# Side-chain replacements in a nanobody against Shigella flexneri PncC

The starting design was a nanobody modelled with all three CDRs against the nicotinamide-nucleotide amidohydrolase PncC of Shigella flexneri, covering a helix face and the strands and loop beside it.

Target sequence: MTDSELMQLSEQVGQALKARGATVTTAESCTGGWVAKVITDIAGSSAWFERGFVTYSNEAKAQMIGVREETLAQHGAVSEPVVVEMAIGALKAARADYAVSISGIAGPDGGSEEKPVGTVWFAFATARGEGITWRECFSGDRDAVRRQATAYALQTLWQQFLQNT

Starting nanobody: QVQLVETGGGLVQPGGSLRLSCTASGFDVDYASMNWVRQAPGKGLEWLSGINYAGGETYYADSVKGRFTISRDNAKNTLYLQMNSLQPDDTAVYFCAKSTPFGSRPGDLGDLDIWGQGTQVTVSS

Co-folded model of the target and the binder:
């Protein structure tokens, strides 16, 4: 997805949030703040995005948004249980209506046979207690993995929660 | 280990009140959707109440709405059910239960993945 396409997607997400009077927050690891950057590219986005969390280390996940150290130790940072706790923790800390969390292996190193480079987990949580998780394995270099994960987070938020308003 | 332990059951007269407690270990109650369910003698499971991880939203079955109040104390990692105006047909084993991380909708028993052992409530004169 190009930068222009990301901006169009962000506009679409933002207008749907604005129409609902709703806010979104983010808990980003491998994307490093790229999701928050794309959200805030839209003029007036402070109406639907007040804060995001860049939880780039396990300590930051625990300290900033309350991910349990036991969950990190048992499952690793790139896992369904961890992204669930990241999304719920961000939702609560931000008092948002929607949260998206992203944790993955952008590369070039850090992969394994079970979790190859390009593996990214996502969670989406709402203030009503709804949520979903997804796992993808993206191709390409570190920048390509991070860009695809950013696009996937916003596109899934749109498709699963905001489309059909 | 993920575990739920209910306490506070007992014998109470009709019209009386009782508060049940459910202490969690291995997870935080404010990071989960928590529920109360009961089973009357010889009957199936009846969902009573739920509170979601988002904090403020509580849900009740029509049979207990206005009489029962679900709450939680995050510092004690404990879920509560305040039961008022108890009647003989409220006699049951009461369970607390955790939904899967993202359960479907309030009252869906199929999404409850972790259960306590239950506590007996008997309403009798």
């Amino acid at each position: 997805m190009t930068d222009s396409e990301l901006m169009q997607l962000s506009e679409q997400v933002g207008q749907a949030l604005k129409a609902r009077g709703a806010t979104v927050t983010t808990a980003e690891s491998c994307t490093g703040g790229w999701v928050a950057k794309v959200i805030t590219d839209i003029a007036g986005s402070s109406a639907w995005f007040e804060r995001g969390f860049v939880t780039y280390s396990n300590e930051a996940k625990a300290q900033m948004i309350g991910v349990r150290e036991e969950t990190l130790a048992q499952h690793g940072a790139v896992s369904e249980p961890v992204v669930v706790e990241m999304a719920i923790g961000a939702l609560k800390a931000a008092r948002a209506d929607y949260a998206v969390s992203i944790s993955g292996i952008a590369g070039p190193d850090g992969g394994s046979e079970e979790k190859p480079v390009g593996t990214v987990w996502f969670a989406f949580a709402t203030a009503r207690g709804e949520g979903i998780t997804w796992r993808e394995c993206f191709s390409g270099d570190r920048d390509a993995v991070r860009r695809q994960a950013t696009a996937y987070a916003l596109q899934t938020l749109w498709q699963q929660f905001l489309q059909n308003t | 280990q993920v575990q739920l332990v209910e306490t506070g059951g007992g014998l109470v007269q009709p019209g009386g009140s009782l508060r049940l407690s459910c202490t969690a270990s291995g997870f935080d109650v404010d990071y989960a959707s928590m529920n109360w369910v009961r089973q009357a003698p010889g009957k199936g499971l009846e969902w009573l109440s739920g509170i979601n991880y988002a904090g403020g939203e509580t849900y009740y079955a029509d049979s207990v709405k206005g009489r029962f109040t679900i709450s939680r104390d995050n510092a004690k990692n404990t879920l509560y059910l305040q039961m008022n105006s108890l009647q003989p047909d409220d006699t049951a084993v009461y369970f607390c239960a955790k939904s899967t991380p993202f359960g479907s909708r309030p009252g869906d028993l199929g999404d409850l993945d972790i259960w306590g052992q239950g506590t007996q409530v008997t309403v009798s004169s």

Numbering runs sequentially along each chain, without an antibody scheme. In CDR1, Y31 lay against target helix residues I88, G89 and K92, while D28 and D30 formed salt bridges with target R68 and K92, respectively. CDR2 met the target loop around A127 and R128, with binder Y53 reaching between helix and strand. From CDR3, F102 covered a largely nonpolar patch around target V84 and I132.

All structures and binding outcomes here were predictions, untested by experiment. Each variant was built on and compared with the best design so far, called the reference.

## E57K/T100P

E57 in CDR2 rested against target R128, whereas T100 in CDR3 had no lasting contact. Replacing both slightly improved predicted binding, and the variant became the reference. K57 put a positive charge near target R128, P100 made no consistent contact, and binder D30 and Y53 lost some interactions. The contacts did not explain the gain, and neither replacement could be credited alone.

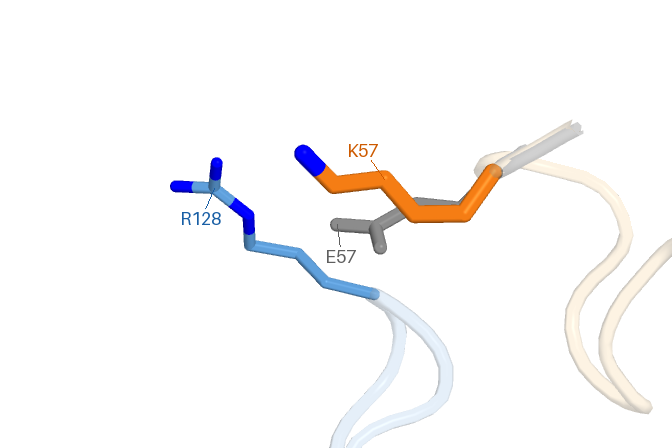
E57K beside target R128, with the old binder laid onto the new pose, the old side chain in gray, the new in orange and the target in blue. Each close-up shows one of several predicted models, with close polar atoms joined by dashes; a bond that most other predictions lack is treated as absent in the text.

## Y53F

Y53 in CDR2 lay against target I88 and G129 and hydrogen-bonded to the backbone of target T126 and E130. With phenylalanine the modelled interaction got stronger, and the replacement was carried forward. The ring kept its packing without those hydrogen bonds, and binder D30 settled back against target K92. The hydroxyl's bonds may not have repaid the cost of stripping away its water.

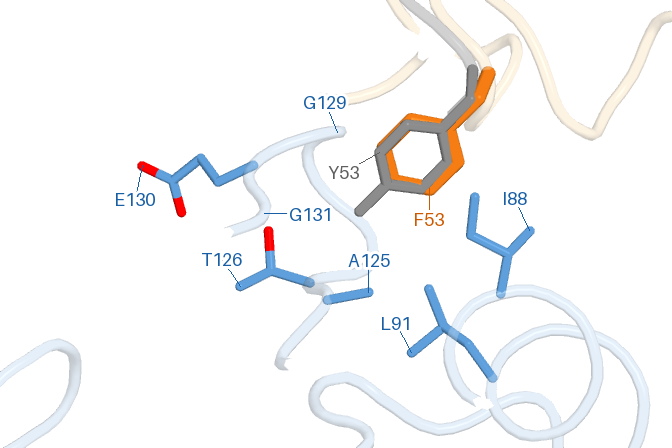
Y53F among target I88, L91, A125, T126, G129 and E130.

## D111A

D111 in CDR3 had no regular partner on the target. Alanine left predicted binding essentially unchanged and was not kept. It did not engage the target either, suggesting that this side chain mattered little, although some CDR1 contacts lapsed.

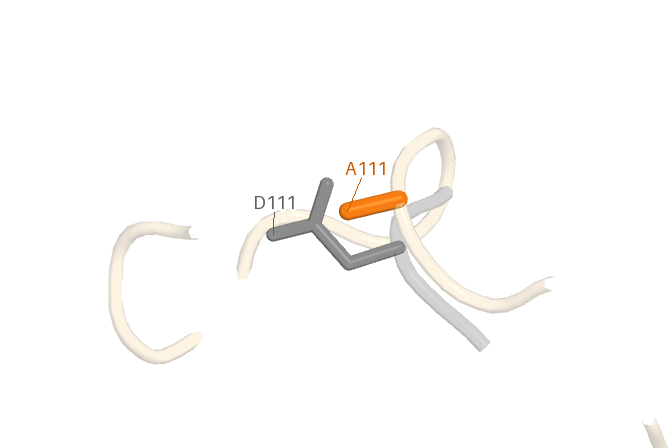
D111A, with no target residue near enough to be drawn.

## K57R/G103A

Binder K57 only grazed target R128, and G103 in CDR3 made no sustained contact. Together these replacements were predicted to weaken binding greatly, so the reference stood. Neither new residue added a contact. Binder N52 gained interactions with target G129, while binder Y31 lost its hydrogen bond to the target I65 backbone and its packing against target E85. A methyl group next to F102 might have strained CDR3, but its effect could not be separated from the arginine's.

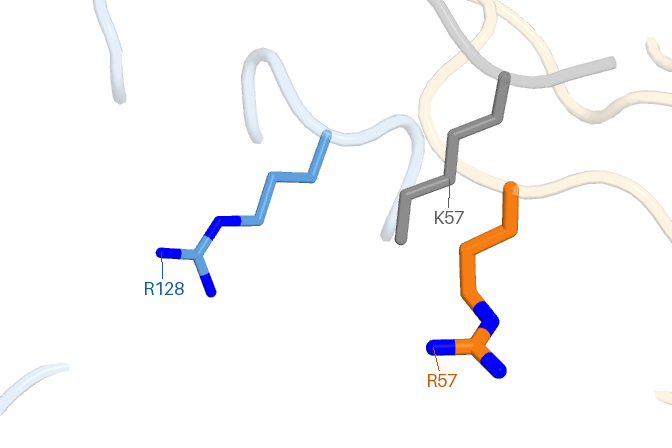
K57R beside target R128.

## F102L

In CDR3, F102 spanned target V84 and I88 on the helix and A125, G131, I132 and T133 on the strands. Leucine reduced predicted binding and was set aside. Of that patch it retained only V84 and G131, so the smaller, branched side chain probably could not cover the surface as the flat ring had.

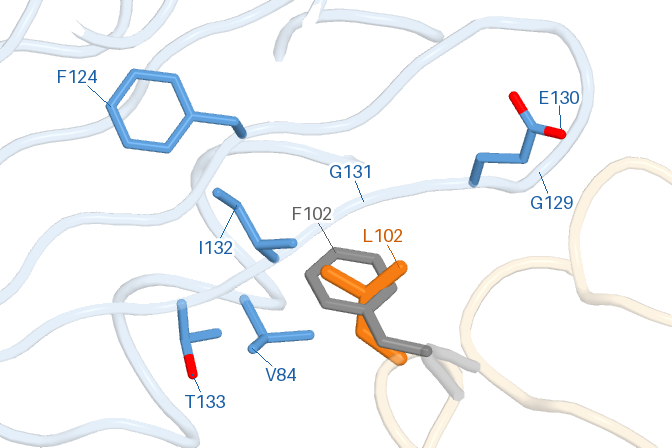
F102L with target V84, F124 and G129 through T133.

## D28N

In the reference, D28 of CDR1 held no persistent contact. The modelled interaction got weaker with asparagine, and aspartate stayed. Yet N28 hydrogen-bonded to target R68 and the target G66 backbone, and packing increased elsewhere. These gains did not account for the result; losing a negative charge near target R68 and K92 may have contributed.

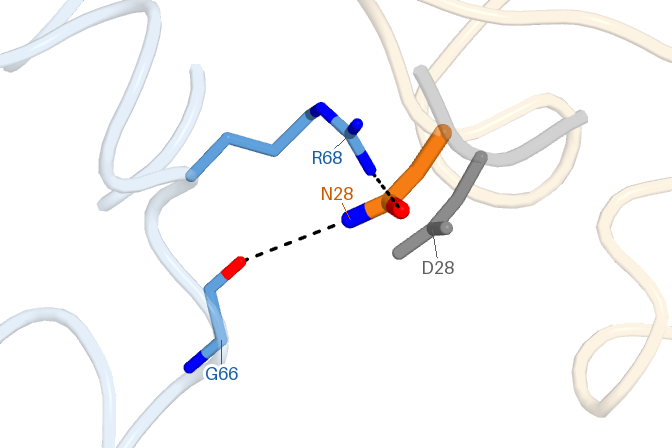
D28N near target G66 and R68.

## P101L

P101 in CDR3 sat against target V84 and I88. Predicted binding was about the same with leucine, and the reference kept proline. The pose shifted, with L101 touching target E80 and P81 and the salt bridge to target K92 passing from binder D30 to D28. The nanobody seemed to have traded one set of contacts for a comparable one.

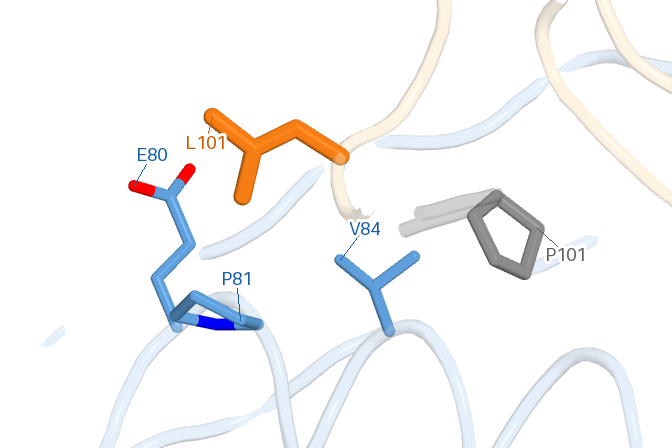
P101L with target E80, P81 and V84, the old binder overlaid on the new pose.

## K57R/P100R

K57 in CDR2 lay at the edge of contact with target R128, and P100 in CDR3 had no stable partner. Arginine at both positions reduced predicted binding, and neither was kept. R57 sat near the like charge of target R128, R100 found no partner, and binder Y31 lost its hydrogen bond to target I65. Charge repulsion or a looser CDR3 could have been responsible. Both variants containing K57R fared poorly, but neither isolated it.

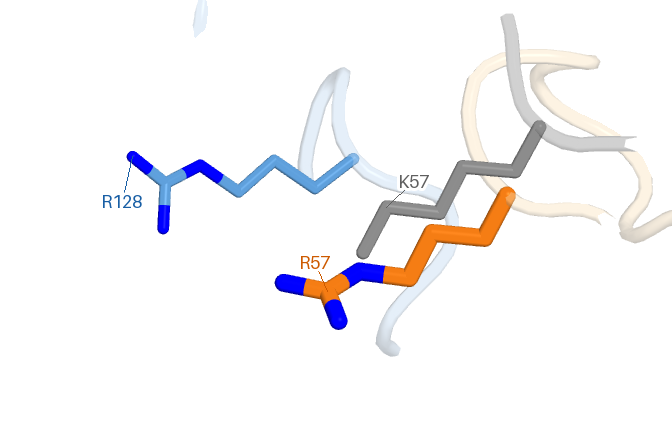
K57R, from the K57R/P100R variant, next to target R128.

## D28Q

Binder D28, still without a settled contact, was replaced by glutamine. This made no appreciable difference to predicted binding, and the reference remained. Q28 brushed target R68, the binder's Q1 gained a backbone hydrogen bond with target E70, and binder D30 lost its salt bridge. Since glutamine also removed the charge, charge alone was unlikely to explain the D28N result.

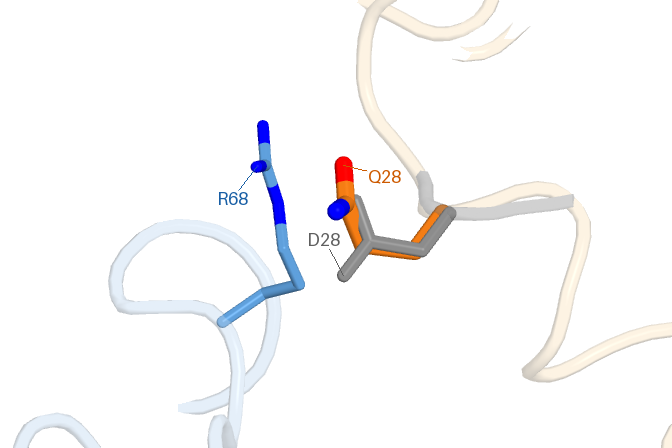
D28Q beside target R68.

## A54V

A54 in CDR2 lightly touched target A127, R128 and G129. With valine the modelled interaction was about as strong as before, so alanine stayed. V54 packed against target A127, but binder N52 lost its hydrogen bond to the target R128 backbone, and CDR1 loosened around target K92. The gains and losses plausibly cancelled.

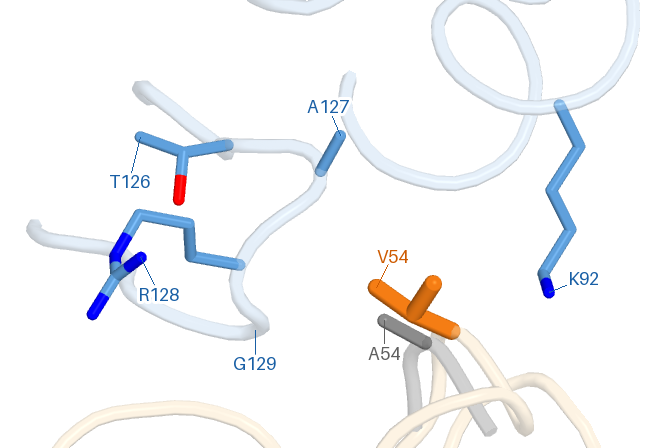
A54V with target K92 and T126 through G129.

## G55D

G55 in CDR2 had no enduring contact with the target. Aspartate was predicted to weaken binding severely and was dropped. The nanobody could not be placed reliably, leaving no contacts to interpret. The CDR2 turn may have needed a backbone conformation that glycine adopts easily, or lacked room for a side chain.

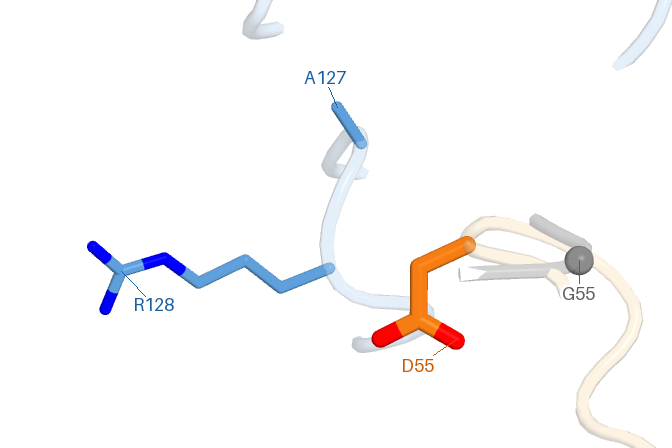
G55D with target A127 and R128.

## S33N

S33 in CDR1 did not consistently touch the target. Asparagine improved predicted binding, and this variant became the reference. N33 had no regular target partner either, but binder F53 gained packing against target A125, and binder A54 against target A127. The effect was probably indirect, perhaps through support for the neighbouring CDR2 loop.

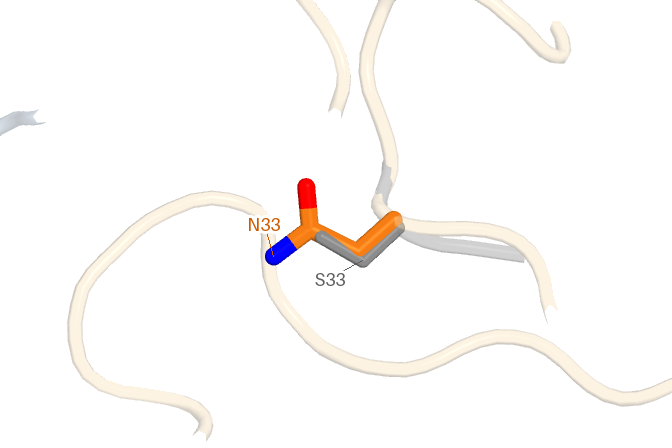
S33N, with no target residue close enough to appear.

## Y31G/F102M

Binder Y31 hydrogen-bonded to the target I65 backbone and lay across target E85, I88, G89 and K92, while binder F102 bridged helix and strands. The modelled interaction got weaker when both were replaced, and the rings were retained. G31 scarcely reached target I88, whereas M102 kept the phenylalanine's partners except target T133. That suggested the missing tyrosine as the larger loss, though neither replacement was tried alone.

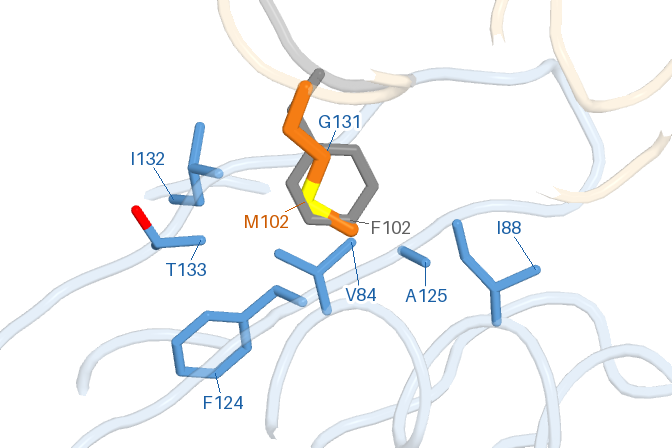
F102M among target V84, I88, A125 and G131 through T133.

## N52S

N52 in CDR2 hydrogen-bonded to the backbone of target R128 and rested on target G129. Serine was predicted to weaken binding and was not adopted. It only skimmed those residues, and binder A54 lost its packing against target A127. Serine was probably too short to make the bond that held CDR2 against this loop.

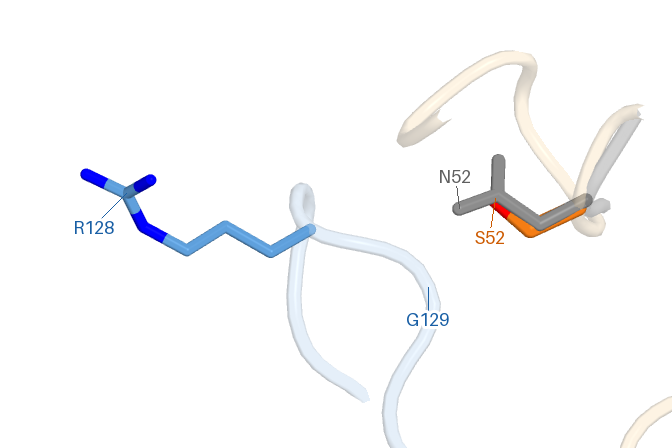
N52S beside target R128 and G129.

## D30Q

In this reference, D30 of CDR1 lay against target K92. Predicted binding was sharply reduced with glutamine, so aspartate stayed. Q30 made only marginal contact with target I88 and K92. Its neighbour Y31 moved its hydrogen bond from the backbone of target I65 to that of G66 and lost target G89. An acid near the lysine may have helped keep CDR1 in register.

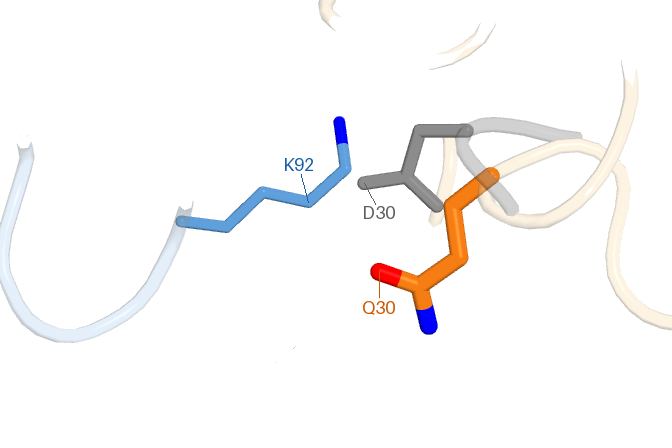
D30Q next to target K92.

## D30E

The same binder aspartate, resting on target K92, was lengthened to glutamate. Predicted binding was effectively unchanged, and the reference stood. E30 kept the packing and added a backbone hydrogen bond with target K92, although binder Y31 lost touch with that lysine. Because glutamate and glutamine are similar in size, the comparison suggested that charge mattered more than length here.

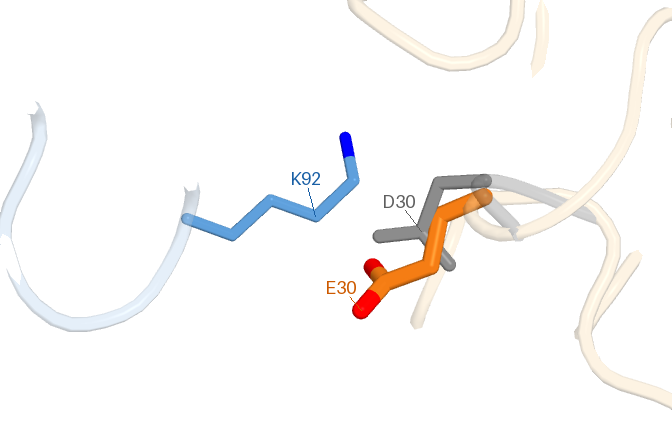
D30E next to target K92.

## F102K

Binder F102, covering the patch between the target helix and strands, was replaced by lysine. The modelled interaction got much weaker, and the variant was discarded. The nanobody took a different pose, in which K102 made only a backbone hydrogen bond with target T133. This largely nonpolar patch probably offered nothing to compensate for burying a charge.

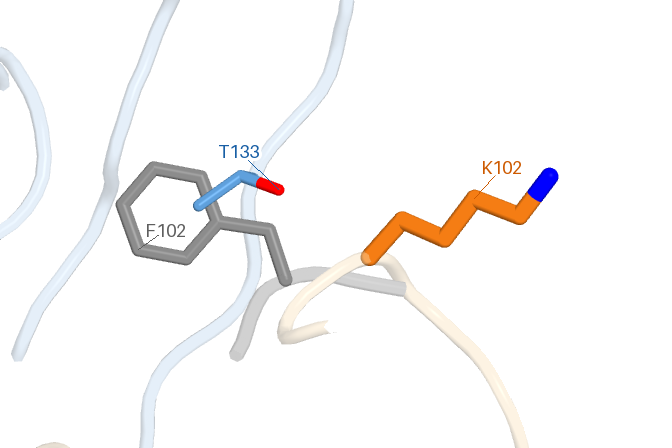
F102K with target T133, the old binder superimposed on the new pose.

## F53K

F53 in CDR2 contacted target I88, A125, G129 and E130. Lysine greatly reduced predicted binding, leaving the reference in place. No dependable pose emerged, so there were no new contacts to read. Presumably a flexible, charged chain was a poor substitute for a ring against target I88 and A125.

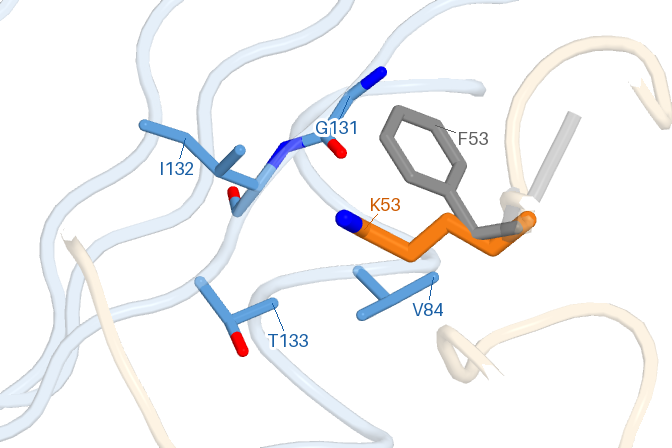
F53K with target V84 and G131 through T133, the old binder laid onto the new pose.

## F53Y

Binder F53, seated between target I88 and the strands, was returned to tyrosine, now with N33 present. This was predicted to weaken binding, and phenylalanine stayed. Y53 kept most of the packing, restored the hydrogen bonds to the target T126 and E130 backbone, and made a backbone hydrogen bond with target K92. The result agreed with Y53F: burying the hydroxyl apparently cost more than its bonds returned.

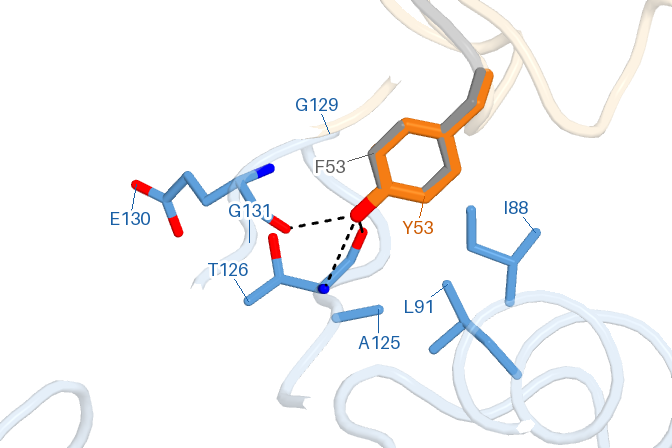
F53Y among target I88, L91, A125, T126, G129 and E130.

## S33N/Y53F/E57K/T100P and what the target favored

The best design overall carried S33N/Y53F/E57K/T100P. Its predicted binding was greatly improved over the start, and its interface was modelled with confidence.

Final nanobody: QVQLVETGGGLVQPGGSLRLSCTASGFDVDYANMNWVRQAPGKGLEWLSGINFAGGKTYYADSVKGRFTISRDNAKNTLYLQMNSLQPDDTAVYFCAKSPPFGSRPGDLGDLDIWGQGTQVTVSS

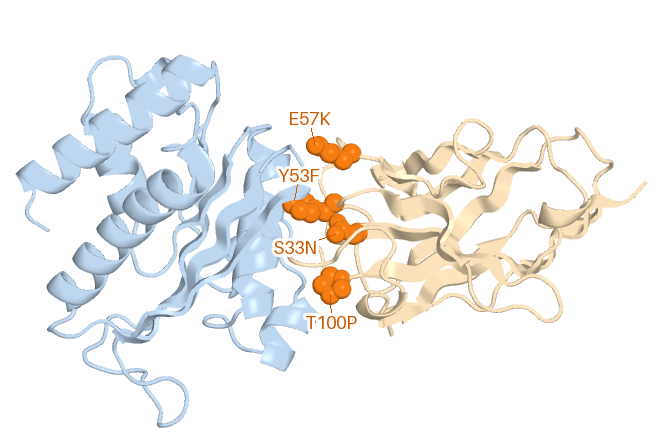
The whole final complex, with the target in pale blue, the binder in pale orange and the side chains of S33N/Y53F/E57K/T100P as orange spheres.

The predictions favored a binder that gathered aromatic rings around target I88: tyrosine at 31 along the helix, and phenylalanines at 53 and 102 between helix and strands. The case for Y31 rested on its contacts and a double replacement. Around this core they favored an acid at binder position 30 facing target K92, asparagine at 52 to reach the target R128 backbone, and, probably for loop shape, asparagine at 33 and glycine at 55. Binder K57 and P100 were supported only as a pair, and only slightly, while D28Q, A54V, P101L and D111A were tolerated without benefit.

The binder replacements to avoid, by these predictions, were above all lysine at 53 or 102, aspartate at 55, glutamine at 30 and the K57R/G103A pair. Leucine at 102, serine at 52 and K57R/P100R were also disfavored. So were tyrosine at 53 and asparagine at 28, even though each added hydrogen bonds to the target.